Scientist: The target is peptide deformylase from Rickettsia: MNQDKPYYQIVYAPNDIFKKQAEYIDIVDDNIRTIVDTMLQNLHIERAVGLGANMVGILKRIAVVDLHENNKSSPIVFINPDITYFSEETQTFIEDSLSFPGIEASITRSKAIKVKYLDYNGNKQELAAEGFLATVIQHEIDYLNGKS

The starting nanobody, numbered sequentially, is: DVQLVESGGGLVQAGGSLRLSCAASGFTFSDYIMYWGRQAPGKGREWVSGISSGGSVPAYASSVKGRFTISRDNAKNTLYLQMNNLKPEDTALYYCVKASGRGGPGILYGGYFDYWGQGTQVTVSS

The predicted pose of the binder on its target:
Amino acid sequence: MNQDKPYYQIVYAPNDIFKKQAEYIDIVDDNIRTIVDTMLQNLHIERAVGLGANMVGILKRIAVVDLHENNKSSPIVFINPDITYFSEETQTFIEDSLSFPGIEASITRSKAIKVKYLDYNGNKQELAAEGFLATVIQHEIDYLNGKS
Amino acid sequence: DVQLVESGGGLVQAGGSLRLSCAASGFTFSDYIMYWGRQAPGKGREWVSGISSGGSVPAYASSVKGRFTISRDNAKNTLYLQMNNLKPEDTALYYCVKASGRGGPGILYGGYFDYWGQGTQVTVSS
Repeated sequence: MNQDKPYYQIVYAPNDIFKKQAEYIDIVDDNIRTIVDTMLQNLHIERAVGLGANMVGILKRIAVVDLHENNKSSPIVFINPDITYFSEETQTFIEDSLSFPGIEASITRSKAIKVKYLDYNGNKQELAAEGFLATVIQHEIDYLNGKS
Repeated sequence: DVQLVESGGGLVQAGGSLRLSCAASGFTFSDYIMYWGRQAPGKGREWVSGISSGGSVPAYASSVKGRFTISRDNAKNTLYLQMNNLKPEDTALYYCVKASGRGGPGILYGGYFDYWGQGTQVTVSS
């Protein structure tokens, strides 16, 4: 890992960016990959499990997730994510937000989801997620949709 | 170094109660969201309950809501789980979990789940 890689400054509420829907990406090019690489550095520095581009001031439909299960980094890049299935069964976790410091809330979300997205290379992917991963993905997509 | 030490488990008959404790050291306890998880034999880990860093906001898995109560004492660096009306399906190793980050900007659950206790066994007989 290159420790000299750049990173973004975090945008804190209140800010109008959190009320706006993030813009879809037509083509995953090297400019988009640079944004993703920088966001992944922010995940590492912040020790966060998820980050939406709007949290770093970029109004594009990009989110990155890395749960570090078993202390192993396994990041997932979500470009233009779209949840196509929500289970009726729900689960509740305590959530906080990088951009809303000091606010912690009990949030109920679908226990399982299916999400379609473009990966780092622009390839179409579909993921079935449940449990904590499902909660993190739903959290980040809410931010991209302006529902923070 | 971060240490999480669970206690209070044991053998109890269905309908009974137990109170679990988790003594925490090696970090600023009051800065972090804390969780209880459990693992039954041959099963994956299941999230049971979580509580905000200040202790005012709890959350529960549907399977335990109304029966279990999570709390914390930030002055004693201790997390608790009061378990009432226990059922055989509650039989599991119970462990406390520290999120890796602080409740700083934008960190869901305060970061990674990077520290886990050794666990305390709860066995509920019918």

All structures and binding outcomes here are computed predictions, not assay results.

After P105Y+I107E in CDR3, how well does this binder bind?

Colleague: Probably far better, so this mutant becomes the working design. Ile107 barely reaches the target, whereas Glu107 hydrogen-bonds to its Ser97, His139 and Leu98 backbone, despite the like charge of nearby Glu140. Tyr105 keeps target Pro101 and trades Tyr12 for Gly102. Binder Gly104 and Gly106 also gain backbone bonds to target Asp96. The glutamate seems to suit this polar site, but the substitutions share the credit.

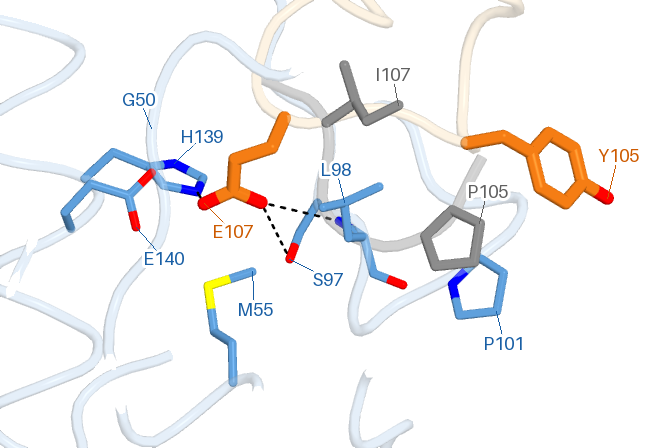
P105Y+I107E near target Ser97, Pro101 and His139, with old side chains gray, new ones orange and target residues blue. Each close-up shows one of several predicted models, with close polar atoms joined by dashes; a bond that most other predictions lack is treated as absent in the text.

Scientist: Does S53F+G104R weaken or strengthen the association?

Colleague: It is predicted to weaken it greatly, leaving no reliable pose. Ser53 in CDR2 normally hydrogen-bonds to target Glu104, and Gly104 in CDR3 to target Asp96 and Gly102. Phenylalanine lacks serine's hydroxyl and arginine may crowd the loop, so either could be responsible.

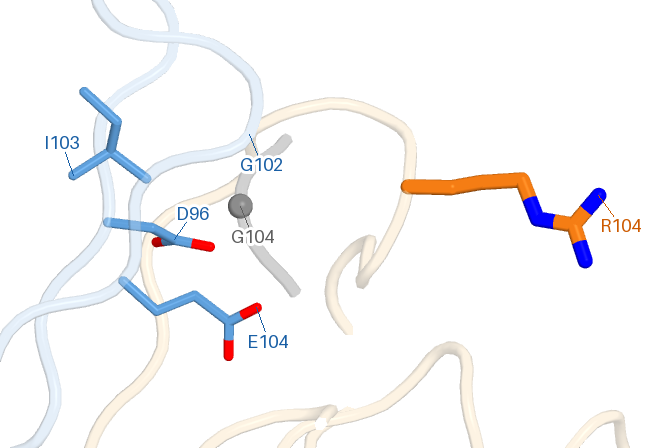
G104R laid onto the earlier pose, near target Asp96 and Gly102.

Scientist: Does G104Q alone lose affinity?

Colleague: Yes, a large loss is predicted, again without a credible pose. The binder's Gly104 bonds through its backbone, which may need a conformation or close fit that a side chain disrupts.

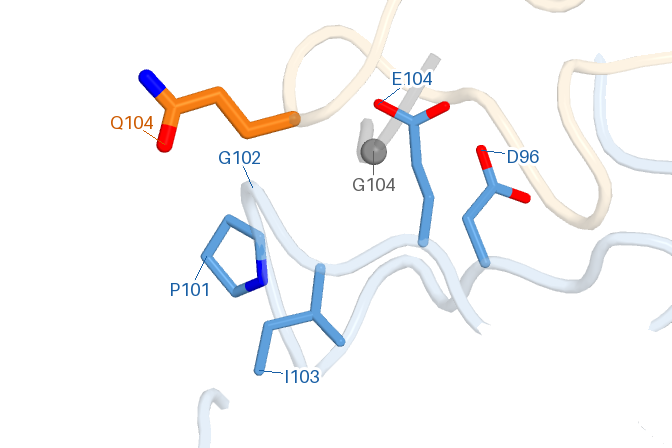
G104Q laid onto the earlier pose, near target Asp96, Pro101 and Gly102.

Scientist: Will G106F let the binder engage more strongly?

Colleague: No, probably far less strongly, and its placement becomes uncertain. Gly106 in CDR3 makes backbone hydrogen bonds with target Asp96, Ser97 and Leu98. I infer that a ring hinders so close an approach.

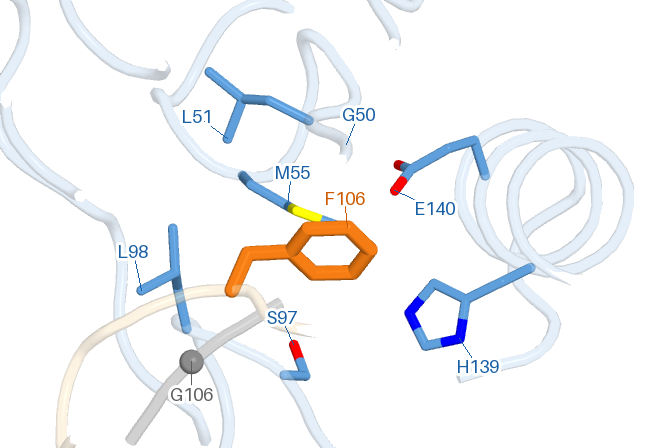
G106F with target Met55, Ser97, Leu98 and His139.

Scientist: Is E107G an improvement over the working design?

Colleague: No, it's a predicted step backward. Glycine only grazes the target, giving up the glutamate's bonds to Ser97, His139 and Leu98 and its packing against Met55. Binder Gly106 also loses its bonds to Ser97 and Leu98, suggesting that the glutamate helps seat the surrounding loop.

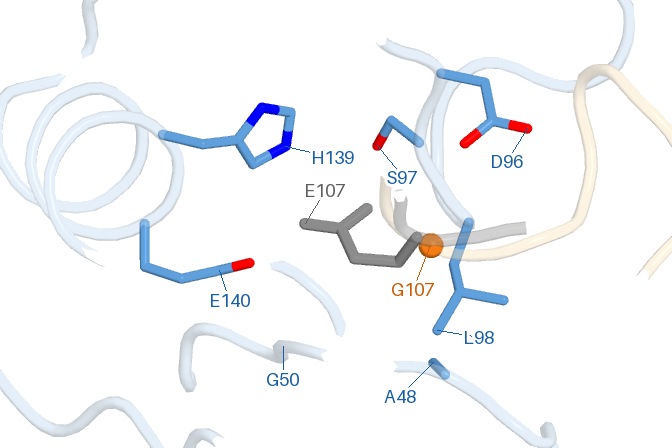
E107G with target Ser97, Leu98, His139 and Glu140.

Scientist: How well does the binder do after G106H?

Colleague: Probably less well than before. Histidine packs against target Arg47 and adds hydrogen bonds to the Glu46 and Arg47 backbones. It keeps glycine's links to Asp96 and Ser97 but drops the one to Leu98, and the additions apparently don't compensate for the altered fit.

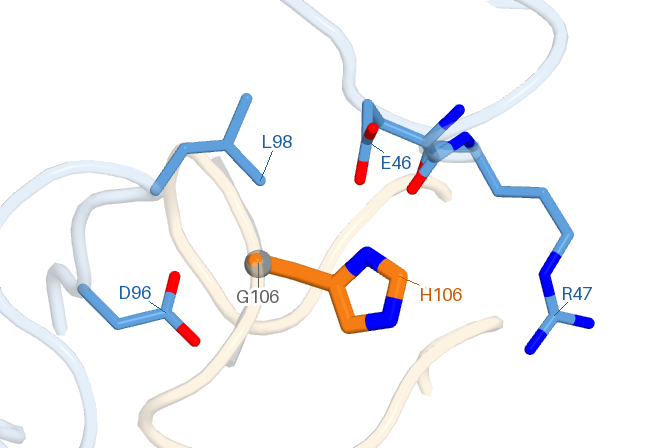
G106H with target Glu46, Arg47, Asp96 and Leu98.

Scientist: Does Y109F in CDR3 weaken or strengthen the association?

Colleague: It strengthens it in the prediction, so the working design now carries Phe109 alongside Tyr105 and Glu107. Tyrosine rests against target Phe93 and Phe132. Phenylalanine keeps both, adds Val49, Thr135 and Val136, and shifts its backbone bond from Asp96 to Ile94. Removing the hydroxyl plausibly lets the ring settle into this largely hydrophobic patch.

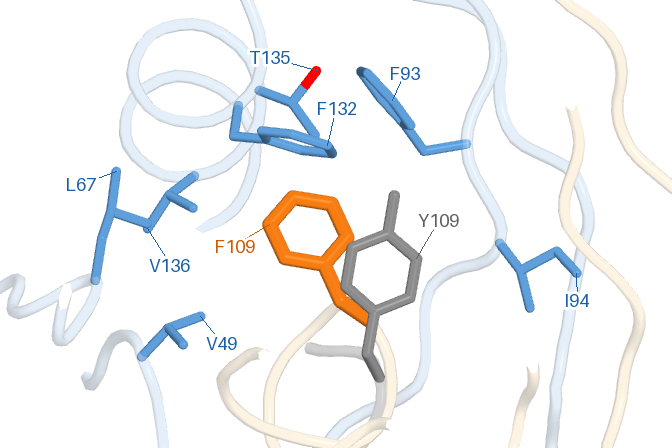
Y109F with target Val49, Phe93, Phe132, Thr135 and Val136.

Scientist: Does S52T+G106F lose affinity?

Colleague: Yes, the computed loss is large. Thr52 in CDR2 retains serine's contact with target Glu104 and adds Ile94. Phe106 leans on target Arg47 but lacks glycine's bond to Leu98. G106F already fares badly alone, making it the likelier cause, while the threonine's own effect remains unknown.

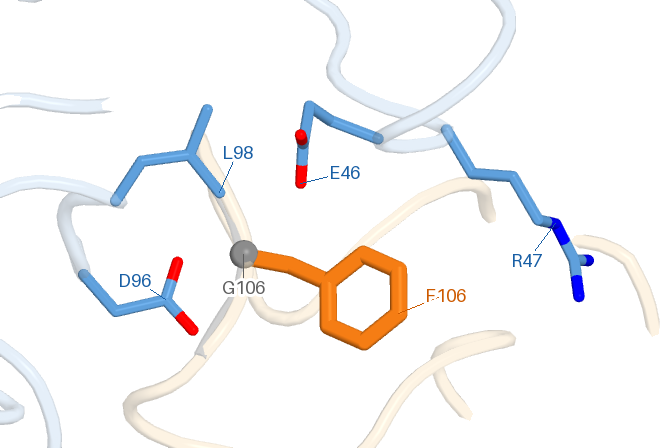
G106F with target Arg47, Asp96 and Leu98.

Scientist: Will G50D+Y112G make the binder engage more strongly?

Colleague: No, it is expected to engage much less strongly, with no dependable pose. The binder's Gly50 in CDR2 just brushes target Ile94, an unpromising neighbor for a charge. Tyr112 in CDR3 hydrogen-bonds to target Arg47 and packs against it and His68, which glycine has no side chain to do. Either substitution could hurt.

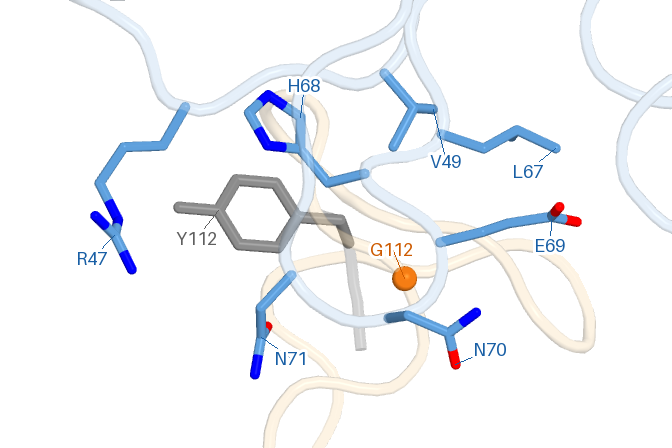
Y112G laid onto the earlier pose, near target Arg47 and His68.

Scientist: Is D114L an improvement?

Colleague: No, the prediction is a long step backward. Asp114 in CDR3 forms a salt bridge with target Arg47, while leucine finds no lasting contact. Binder Gly106 also loses its bonds to target Ser97 and Leu98, so the charge pair may steady the wider loop.

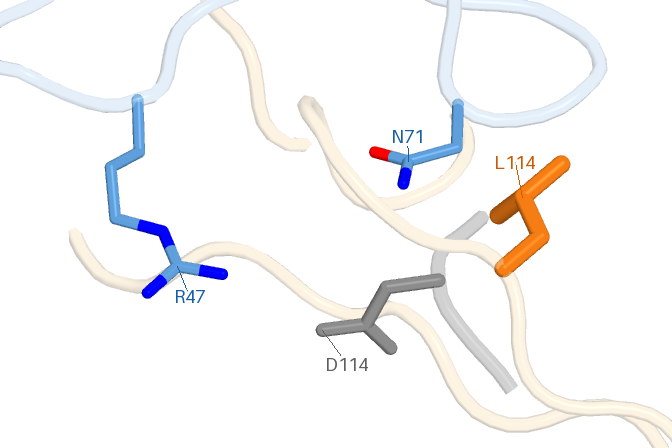
D114L with target Arg47 and Asn71.

Scientist: After L108N+Y112L in CDR3, how well does it bind?

Colleague: Probably far less well. Leu108 nestles against target Val49, Glu95, Val136 and His139 and bonds to Asp96 through its backbone, whereas the polar asparagine merely skims Asp96. Leu112 keeps target His68 but loses tyrosine's hold on Arg47. Both give up contacts, so I can't apportion the loss.

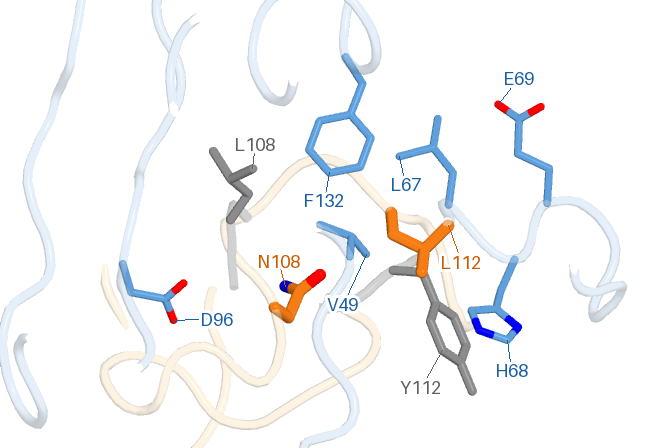
L108N+Y112L near target Val49, His68 and Asp96, with the old binder laid onto the new pose.

Scientist: Does G104D weaken or strengthen the association?

Colleague: It should weaken it sharply, as no convincing pose is predicted. Aspartate would put a negative charge near target Asp96, where glycine makes a backbone bond. But neutral glutamine fares badly too, which points to the loss of glycine more than to charge.

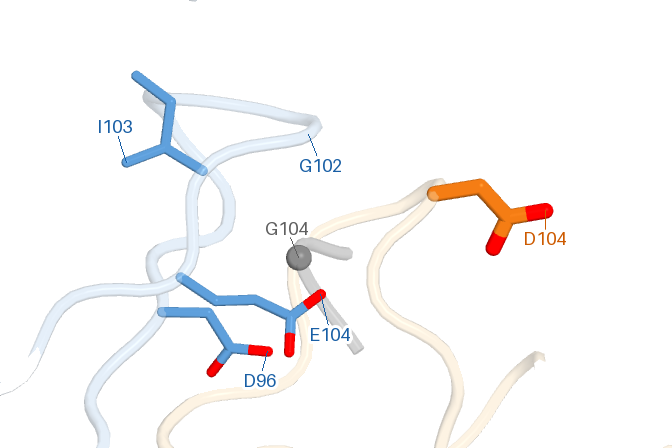
G104D laid onto the earlier pose, near target Asp96, Gly102 and Glu104.

Scientist: Does S53N lose affinity?

Colleague: Yes, it is predicted to lose a great deal, and the pose is unresolved. The binder's Ser53 engages target Glu104 through both backbone and hydroxyl. Asparagine can donate hydrogen bonds too, so the contacts don't fully explain this, though serine's short reach may matter.

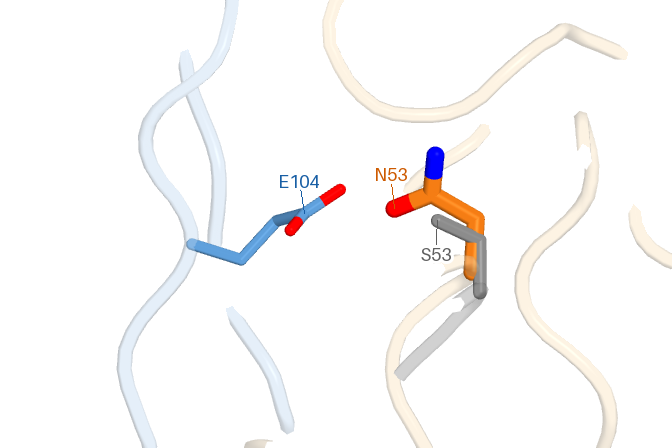
S53N with target Glu104.

Scientist: Will I33V in CDR1 let the binder engage more strongly?

Colleague: No, less strongly in the model. Isoleucine spans target Ile94 and Glu104, while valine touches only Ile94. The extra carbon seems to provide useful reach.

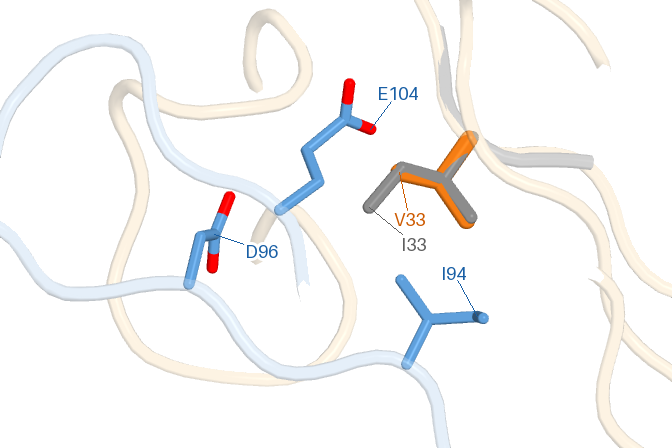
I33V with target Ile94, Asp96 and Glu104.

Scientist: Is G106W+F113E in CDR3 an improvement?

Colleague: No, it's a major predicted setback, without a trustworthy pose. Tryptophan adds bulk where glycine bonds along target Asp96 to Leu98, and glutamate replaces a ring that packs on target Phe132 with a charge. Both are plausible causes.

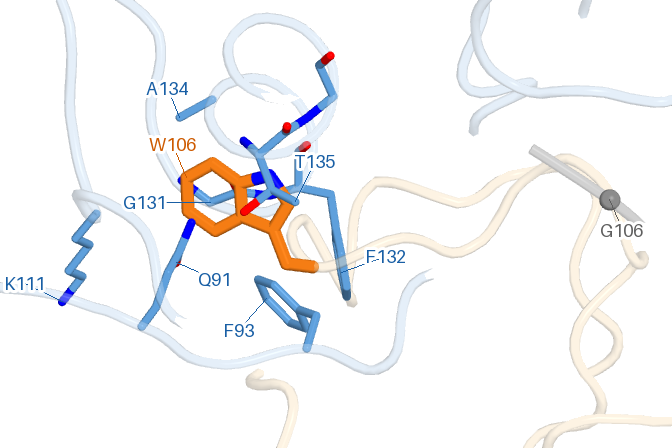
G106W laid onto the earlier pose, with target Phe93, Phe132 and Val136.

Scientist: How does the binder fare after G104L+G106M?

Colleague: Probably far worse, with no clear placement on the target. Both glycines make backbone bonds to target Asp96 and nearby residues. The effects can't be separated, but the result fits the earlier substitutions at both positions.

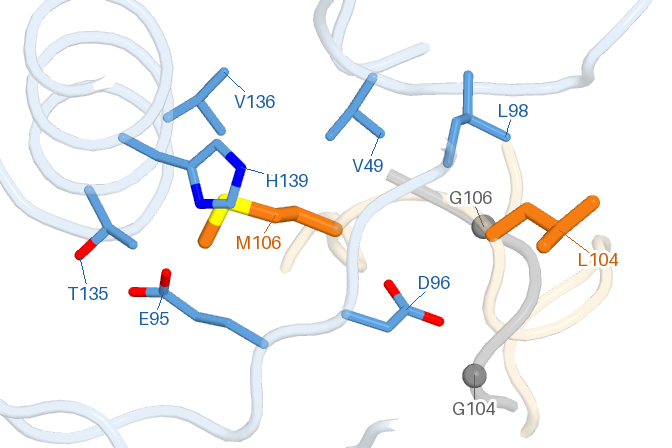
G104L+G106M laid onto the earlier pose, with target Asp96, Leu98 and His139.

Scientist: Does G111D in CDR3 weaken or strengthen the association?

Colleague: It weakens it severely in the prediction, and no firm pose emerges. Gly111 has only glancing contact with target Arg47 and Val49, so lost contacts don't explain it. The loop may need glycine's flexibility or small size here.

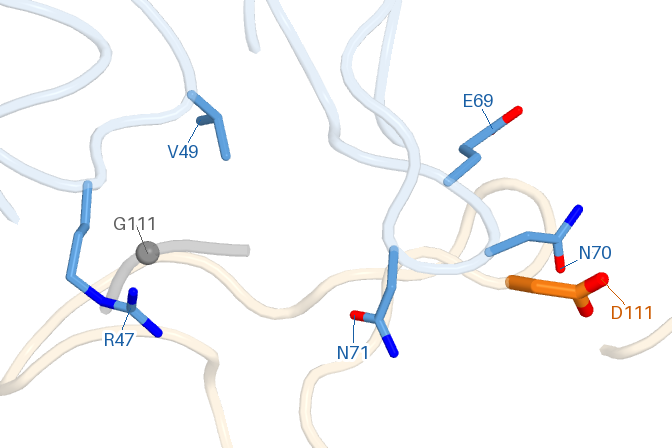
G111D laid onto the earlier pose, near target Arg47 and Val49.

Scientist: Which design is best overall?

Colleague: The one carrying P105Y+I107E+Y109F: DVQLVESGGGLVQAGGSLRLSCAASGFTFSDYIMYWGRQAPGKGREWVSGISSGGSVPAYASSVKGRFTISRDNAKNTLYLQMNNLKPEDTALYYCVKASGRGGYGELFGGYFDYWGQGTQVTVSS

It is predicted to bind far better than the starting nanobody, with moderate confidence in the modelled interface.

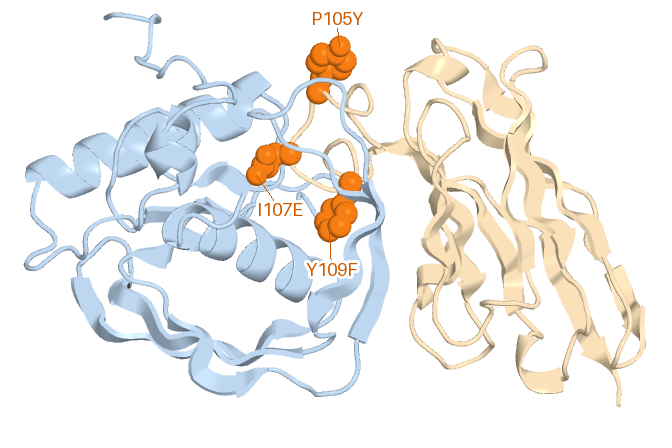
The final complex, target pale blue and binder pale orange, with side chains that differ from the start as orange spheres.

Scientist: What does this target want from a binder?

Colleague: The predictions favor a CDR3 that lies close along the target's Asp96 to Leu98, with glycines at binder positions 104 and 106 making backbone bonds and a glutamate at 107 reaching target Ser97 and His139. Tyr105 sits against target Pro101, though its separate benefit is untested.

They also favor hydrophobic side chains around target Val49, Phe93, Phe132 and Val136, particularly phenylalanine over tyrosine at binder position 109. Binder Leu108 and Phe113 contribute to that packing, and Tyr112 holds target Arg47, but those three are only changed in pairs with other substitutions. Arg47 prefers an acidic partner at binder position 114, and target Glu104 is best served by the binder's Ser53 and Ile33.

The predictions argue against replacing binder glycines 104, 106 or 111, enlarging Ser53, shortening Ile33, or removing the acidic groups at 107 and 114.